# A minibinder for a Nudix hydrolase domain-containing protein

The target was a Nudix hydrolase domain-containing protein from Gammaproteobacteria.

Target sequence: MEERIRKRDVKVCPVVLRKSGNYRELLLFEHPLAEVQLVKGTLEPSDISIESAALRELEEESGLSSVSSAHYLDCWESGFQNQLWHFVLCEIDQELPNSWSFFTQDDGGHEFNFFWHKVGSKPDFKCHKVFFDAIKQVEILCI

Starting binder sequence: GLLQLAKEMIRYIIKKFIEFLRRVKELLINLYEAIILVLEEVPDPEEAKKYIKLAISYTIKDIKDSIEDFEFQAFVIMRYYGRQFKKEIERQNQ

Structure prediction before any mutation:
Amino acid sequence: MEERIRKRDVKVCPVVLRKSGNYRELLLFEHPLAEVQLVKGTLEPSDISIESAALRELEEESGLSSVSSAHYLDCWESGFQNQLWHFVLCEIDQELPNSWSFFTQDDGGHEFNFFWHKVGSKPDFKCHKVFFDAIKQVEILCI
Amino acid sequence: GLLQLAKEMIRYIIKKFIEFLRRVKELLINLYEAIILVLEEVPDPEEAKKYIKLAISYTIKDIKDSIEDFEFQAFVIMRYYGRQFKKEIERQNQ
């Protein structure tokens, strides 16, 4: 009964990592009107699988389309708006830039500025609490 | 100019507020549906009352989360446009 009296909001989060010397870095972006985020989107009825939804969201928000493999990591109860997040590791064999910009058409057009965050380090950026918690969850899953 | 920047900022804040209102509407509709579900499927009045109180508690928490989300969005928008206003004032003074 408790699960049935509250509507679930299901999110997919493509996780992109790269190796930098003896540590790993996590792909994040800066939204000029919403701060730093992970790529994330809502699971849609037309999505064949959680992995394909993650690939779709990654391409839509970052322009990255050459993912060599996608591996389901885990799900996470965010505690925010009854959101359940599915994390998917998206491996890209090619070298990626240290930063880039991707233009979206949403809301009159915005430029997402992608950058890398050292896994395990204290964030030196501002973001919504749910994204702070999600980043920590990704770090736990990628030990 | 400055007037155009102010109009853009206000438009984005209003847009986010409208999105917040739509979210609250959705949460209230979901609460109504949850109450109907409990009344249809829980025959014991004391047990039904317990689940209705829980559904209300969840809805209150979700509304509070949505308020916090709107406040954060409004703050970020105002900070962004504050920087744009400063740049425009500097440009006009050249």
């Amino acid at each position: 009964m408790e699960e049935r009296i509250r509507k679930r909001d299901v999110k997919v989060c493509p996780v992109v990592l790269r190796k930098s010397g003896n540590y790993r870095e996590l792909l994040l972006f800066e939204h000029p009107l919403a701060e730093v985020q992970l790529v994330k989107g809502t699971l849609e009825p037309s999505d064949i699988s959680i992995e394909s939804a993650a690939l779709r969201e990654l391409e839509e928000e970052s322009g990255l389309s050459s993912v060599s493999s996608a591996h389901y990591l885990d799900c996470w109860e965010s505690g925010f708006q009854n959101q359940l997040w599915h994390f998917v590791l998206c491996e890209i064999d090619q070298e990626l830039p240290n930063s880039w910009s991707f233009f979206t058409q949403d809301d009159g057009g915005h430029e997402f500025n992608f950058f890398w965050h050292k896994v395990g380090s204290k964030p030196d950026f501002k973001c919504h609490k749910v994204f702070f918690d999600a980043i920590k969850q990704v770090e736990i899953l990628c030990i | 100019g400055l007037l155009q920047l102010a109009k853009e900022m206000i438009r984005y804040i209003i847009k986010k507020f409208i999105e917040f209102l739509r979210r609250v509407k959705e949460l209230l509709i979901n609460l109504y549906e949850a109450i109907i579900l409990v009344l249809e499927e829980v025959p014991d009045p004391e047990e039904a009352k317990k689940y209705i109180k829980l559904a209300i508690s969840y809805t209150i928490k979700d509304i509070k989360d949505s308020i916090e989300d709107f406040e954060f969005q409004a703050f970020v928008i105002m900070r962004y446009y504050g920087r744009q206003f400063k740049k425009e004032i500097e440009r006009q003074n050249q």

Nothing here was measured; all structures and outcomes are computational predictions.

## The binder at target Ile5 and Leu33

Changing Tyr58 to Phe, in the binder's second helix, gave a predicted binder about as good as the starting design. The tyrosine had lain against target Ile5 and Arg6, and phenylalanine kept both contacts while also reaching target Glu2. The hydroxyl group therefore seemed dispensable, but removing it offered no advantage, and Tyr58 stayed.

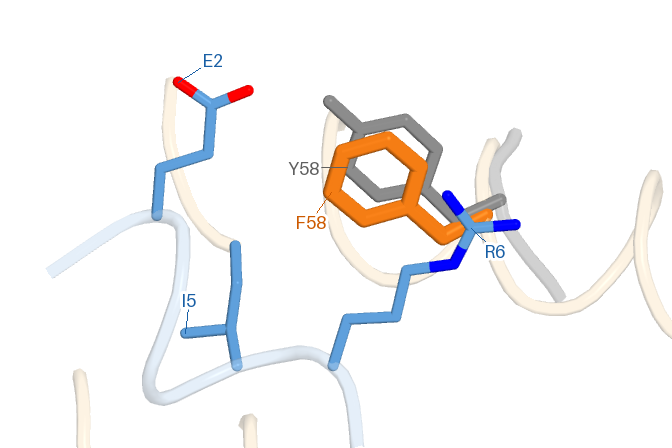
Binder Tyr58 to Phe beside target Glu2, Ile5 and Arg6, with the old side chain in gray, the new one in orange and target residues in blue. Each close-up shows one of several predicted models, with close polar atoms joined by dashes; the text counts only contacts that most of the models share.

In the first helix, Tyr12 to Arg made the design neither a better nor a poorer predicted binder. The tyrosine had touched Leu33 and His110 of the target, whereas arginine met only Leu33. The contact with the histidine apparently counted for little.

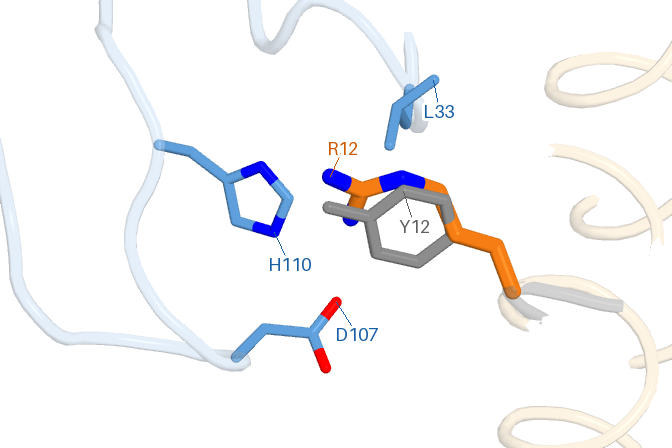
Binder Tyr12 to Arg, with target Leu33, Asp107 and His110.

The variant carrying Tyr12 to Ser was also on a par with the start as a predicted binder. The short serine made no lasting contact with the target, which suggested that even the packing against target Leu33 was not needed from this position.

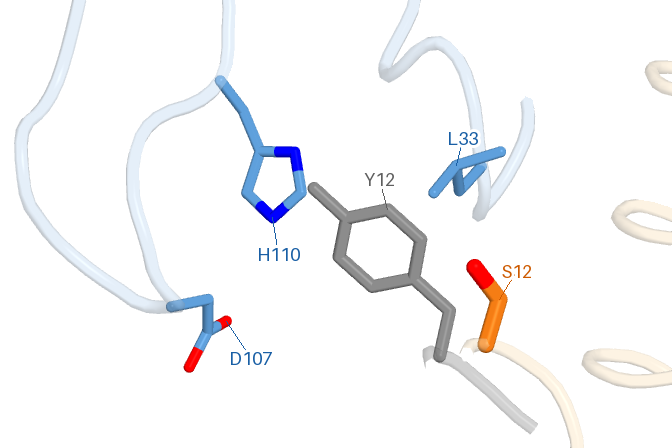
Binder Tyr12 to Ser, near target Leu33, Asp107 and His110.

## The second helix against the target's N-terminus

Tyr58 to Ile produced a poorer predicted binder than the start. Where the tyrosine had rested on target Ile5 and Arg6, no new contacts could be read, because the variant could not be placed reliably on the target. Since phenylalanine had been tolerated, the site probably favored a flat aromatic ring over a branched aliphatic group.

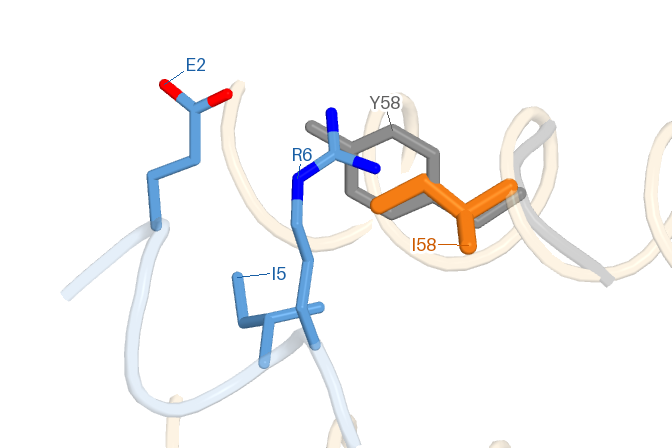
Binder Tyr58 to Ile, with target Glu2, Ile5 and Arg6.

One helical turn away, Ala55 to Tyr made the design a far poorer predicted binder. The alanine's methyl group had sat against target Ile5, and with tyrosine there was no dependable model of the complex. A likely reading is that the two helices approached too closely here to admit a large ring.

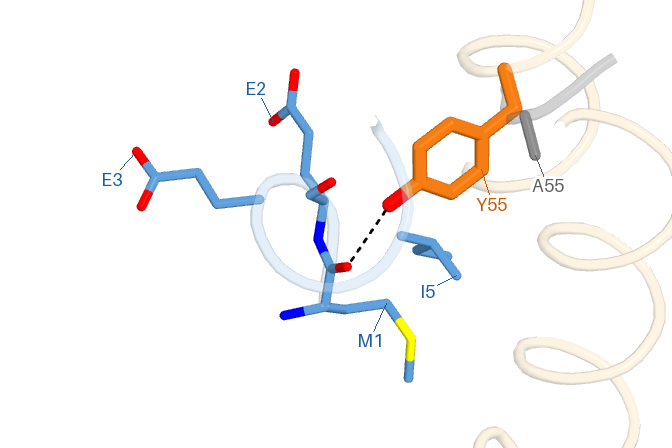
Binder Ala55 to Tyr, among target Met1, Glu2, Glu3 and Ile5.

With Tyr51 to Arg, the result was a poorer predicted binder than the start. The tyrosine had covered target Met1, while the arginine variant's position on the target was uncertain. Aromatic rings pair well with methionine, and a flexible, charged side chain may have been an inadequate substitute.

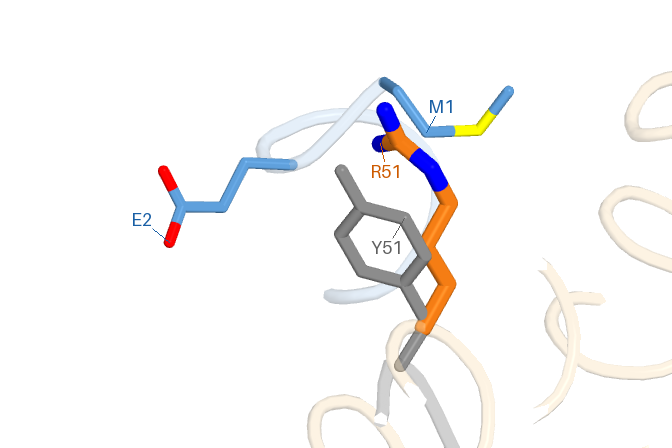
Binder Tyr51 to Arg, next to target Met1 and Glu2.

Mutating Tyr58 to Ser likewise gave a poorer predicted binder. No trustworthy arrangement emerged to replace the one in which the ring met target Ile5 and Arg6. That a small polar residue and a hydrophobic isoleucine both fell short, while phenylalanine did not, pointed again to the ring itself.

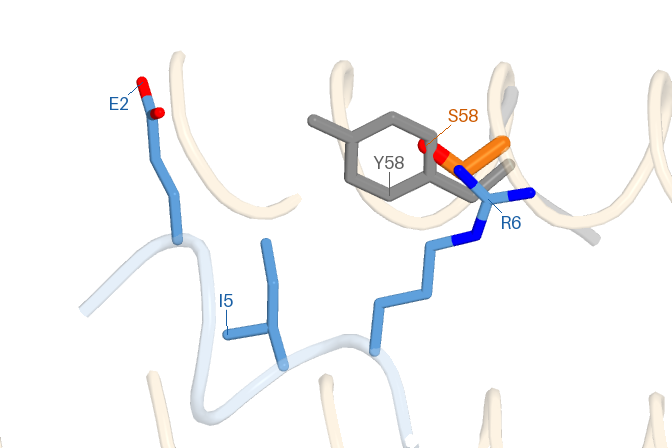
Binder Tyr58 to Ser, beside target Glu2, Ile5 and Arg6.

## Along the first helix

Tyr12 to His yielded a predicted binder comparable to the start, which was still the best design so far. The smaller ring kept the tyrosine's contact with target Leu33 and lost the one with target His110, as arginine had. Neither size nor charge seemed to matter much here.

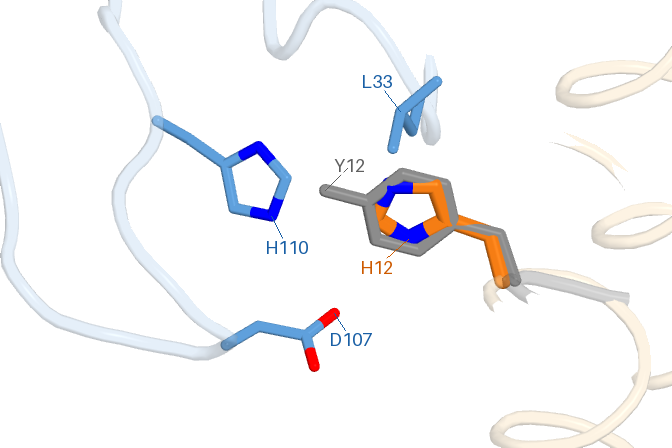
Binder Tyr12 to His, shown with target Leu33, Asp107 and His110.

After the mutation of Asn30 to Ser, the design was much the same as a predicted binder. The asparagine had leaned on target Lys7, and serine had no persistent partner. A touch against a mobile lysine side chain may have been worth little to begin with.

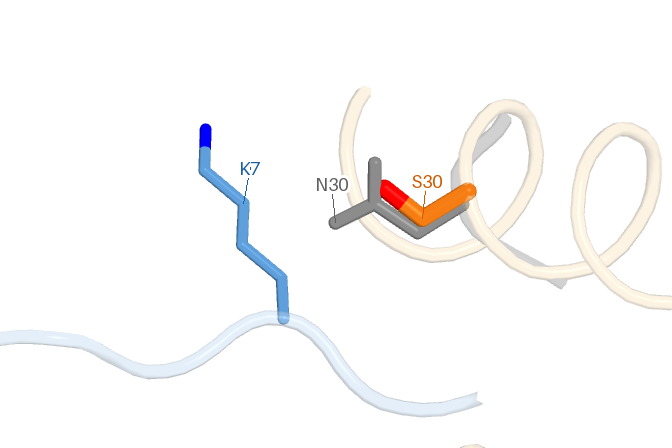
Binder Asn30 to Ser, near target Lys7.

Ala6 to Leu, close to the binder's N-terminus, left it an essentially unchanged predicted binder. Neither residue engaged the target steadily, so the added hydrophobic surface presumably had nothing on the target to bury itself against. None of the mutations up to this point was carried forward.

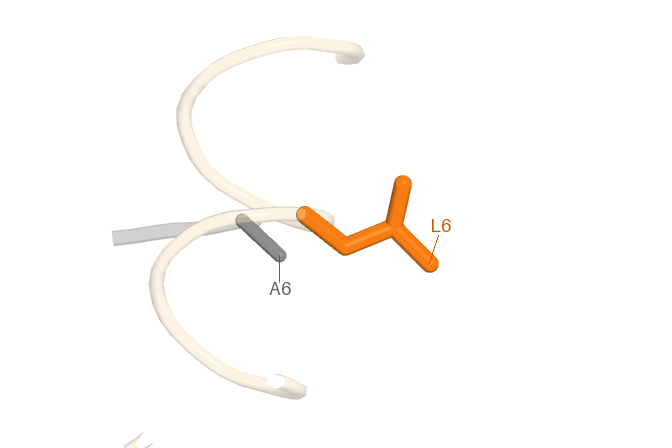
Binder Ala6 to Leu, with no target residue near enough to be drawn.

## The second helix at target Phe80 and Glu35

Replacing Asp69 with Leu made a far better predicted binder than the start. The aspartate had lain against target Phe80 and formed a hydrogen bond with target His128. Leucine kept the Phe80 contact and gave up the hydrogen bond, which binder Glu68 now supplied. An unfavorable approach between two positive charges, binder Lys61 and target Arg6, also disappeared.

Holding a carboxylate against an aromatic ring can cost it much of its hydration, whereas leucine benefits from leaving water. That exchange plausibly explained the gain, although its share could not be separated from the accompanying shifts. The Leu69 variant became the best design so far.

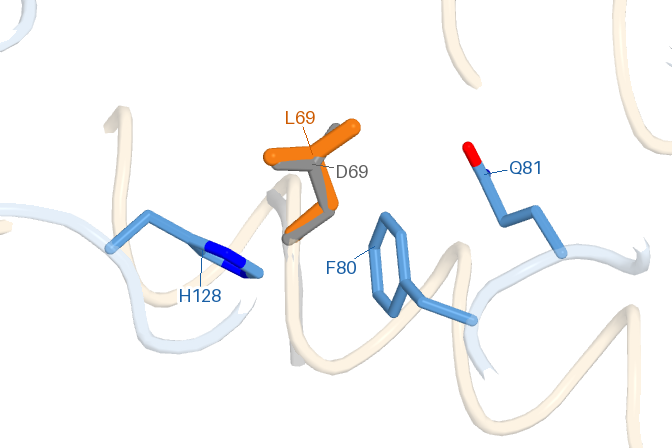
Binder Asp69 to Leu, with target Phe80, Gln81 and His128.

On that background, Val76 to Ala gave a better predicted binder again. Valine had touched target Leu33, Ala34 and Glu35; alanine kept only the strand residues Ala34 and Glu35, and binder Arg79 came to rest against target Lys126. The smaller side chain may have let the helix settle more comfortably on the strand, and alanine also suits a helix better than valine does. The design with Leu69 and Ala76 was carried forward as the best so far.

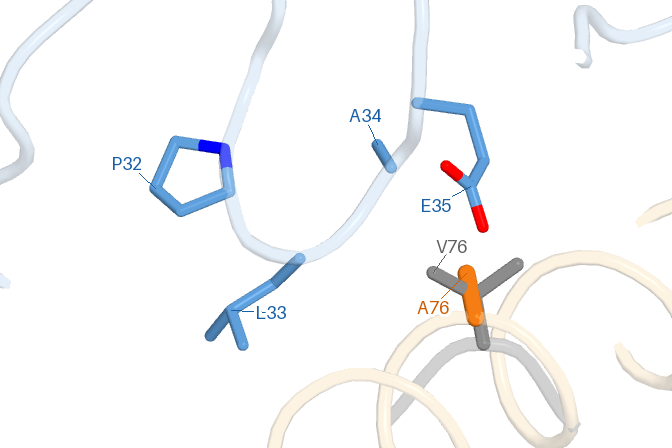
Binder Val76 to Ala, facing target Pro32, Leu33, Ala34 and Glu35.

## Around target Gln81, Asp107 and His128

Tyr12 to Lys gave a predicted binder level with the best design so far. Lysine preserved the contact with target Leu33 but not the one with target His110. Position 12 thus appeared as permissive alongside Leu69 and Ala76 as it had been without them.

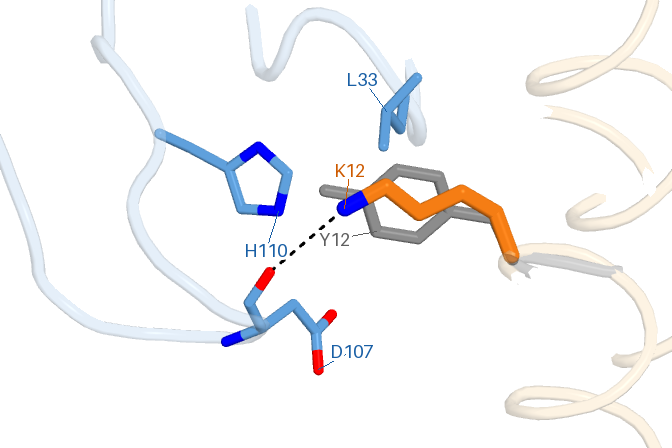
Binder Tyr12 to Lys, beside target Leu33, Asp107 and His110.

In the second helix, Ser66 to Leu resulted in a predicted binder of similar standing. The serine's hydrogen bond to target Gln81 gave way to packing against the same residue, and the backbone of binder Asp62 gained a hydrogen bond to it. These exchanges may have roughly cancelled, and Ser66 was retained.

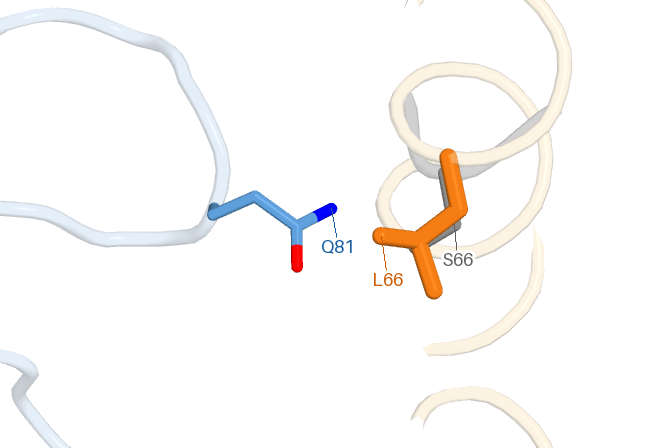
Binder Ser66 to Leu, next to target Gln81.

Shortening Glu68 to Asp made for neither a better nor a poorer predicted binder. Glutamate had both packed against target His128 and hydrogen-bonded to it, and aspartate kept just the hydrogen bond. A carboxylate within reach of the histidine seemed to serve at either length.

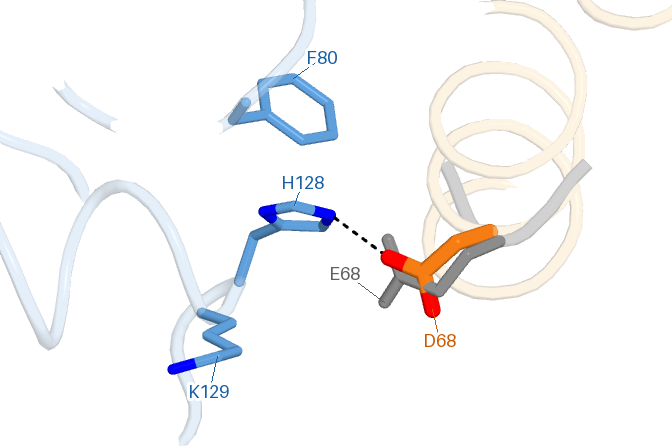
Binder Glu68 to Asp, with target Phe80, His128 and Lys129.

Back in the first helix, the Lys15 to His variant was about as good a predicted binder as the best design so far. Lysine had lain along target Asp107 and formed a salt bridge with it, while histidine only grazed it. Salt bridges open to water often contribute little, which may have been the case here.

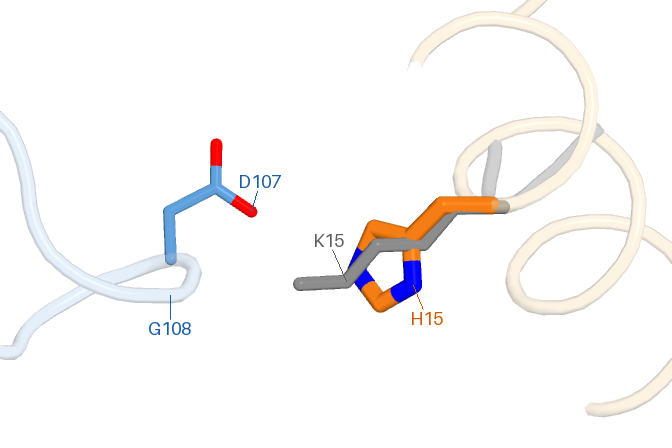
Binder Lys15 to His, near target Asp107 and Gly108.

Phe72 to Tyr, in the second helix, produced a roughly equivalent predicted binder. Phenylalanine had nestled against target Glu35, Cys127 and His128. Tyrosine still met the latter two, and it formed hydrogen bonds to target Glu35 and to the backbone of target Ala34 and His128. Meanwhile, binder Ala76 lost touch with target Ala34. The new bonds perhaps only repaid that loss and the cost of taking a hydroxyl out of water, and Phe72 stayed.

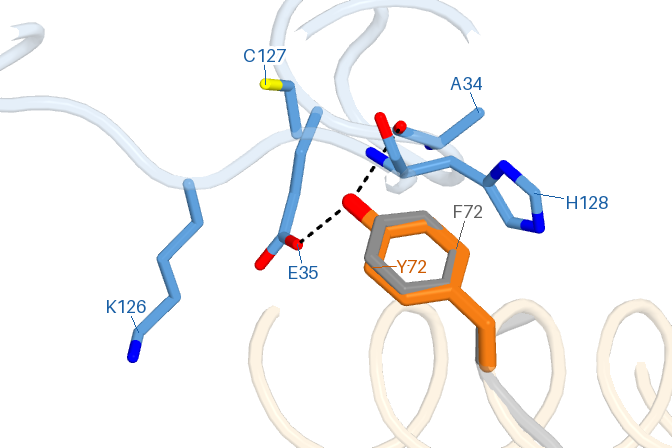
Binder Phe72 to Tyr, among target Ala34, Glu35, Lys126, Cys127 and His128.

Exchanging Lys15 for Tyr left the design a comparable predicted binder, and the mutation was not kept. The ring merely brushed target Asp107, and the salt bridge was gone. Together with the histidine variant, this suggested that the charge pair was optional.

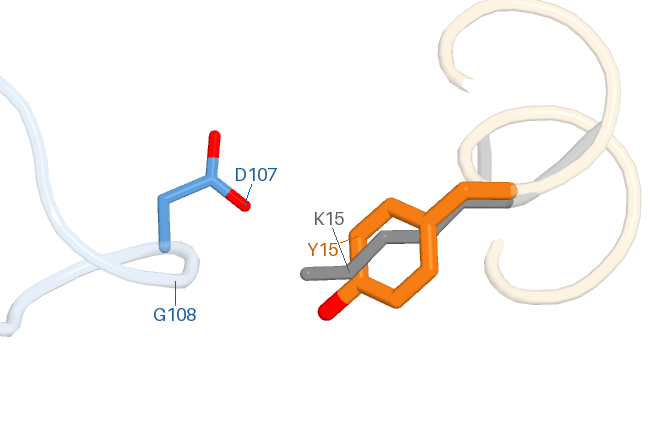
Binder Lys15 to Tyr, with target Asp107 and Gly108.

## The interface as a whole

The best design overall combined Asp69 to Leu with Val76 to Ala. It was a far better predicted binder than the start, and its interface was modelled with confidence.

Final binder sequence: GLLQLAKEMIRYIIKKFIEFLRRVKELLINLYEAIILVLEEVPDPEEAKKYIKLAISYTIKDIKDSIELFEFQAFAIMRYYGRQFKKEIERQNQ

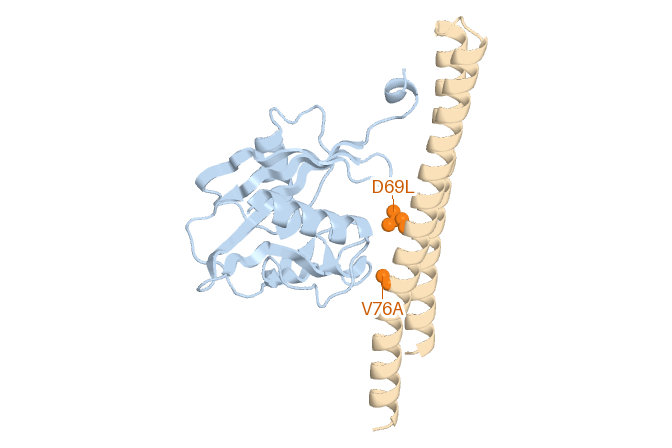
The whole final complex, with the target in pale blue, the binder in pale orange and the mutated side chains, Leu69 and Ala76, as orange spheres.

Every mutation that changed the outcome lay in the binder's second helix. At the target's N-terminus, the predictions favored an aromatic ring at binder position 58 against target Ile5 and Arg6, a small residue at 55 against target Ile5, and tyrosine over arginine at 51 against target Met1. Farther along, they favored a hydrophobic leucine at 69 on target Phe80 and a compact alanine at 76 on target Ala34 and Glu35. Near target His128, either acidic residue served at binder position 68, and either phenylalanine or tyrosine at 72.

Binder positions 6, 12, 15, 30 and 66 accepted every substitution tried, and extra hydrogen bonds from position 72 brought no predicted gain. The choices the predictions disfavored were loss of the ring at 58, arginine at 51, a bulky side chain at 55, valine in place of alanine at 76, and an aspartate at 69 pressed against target Phe80.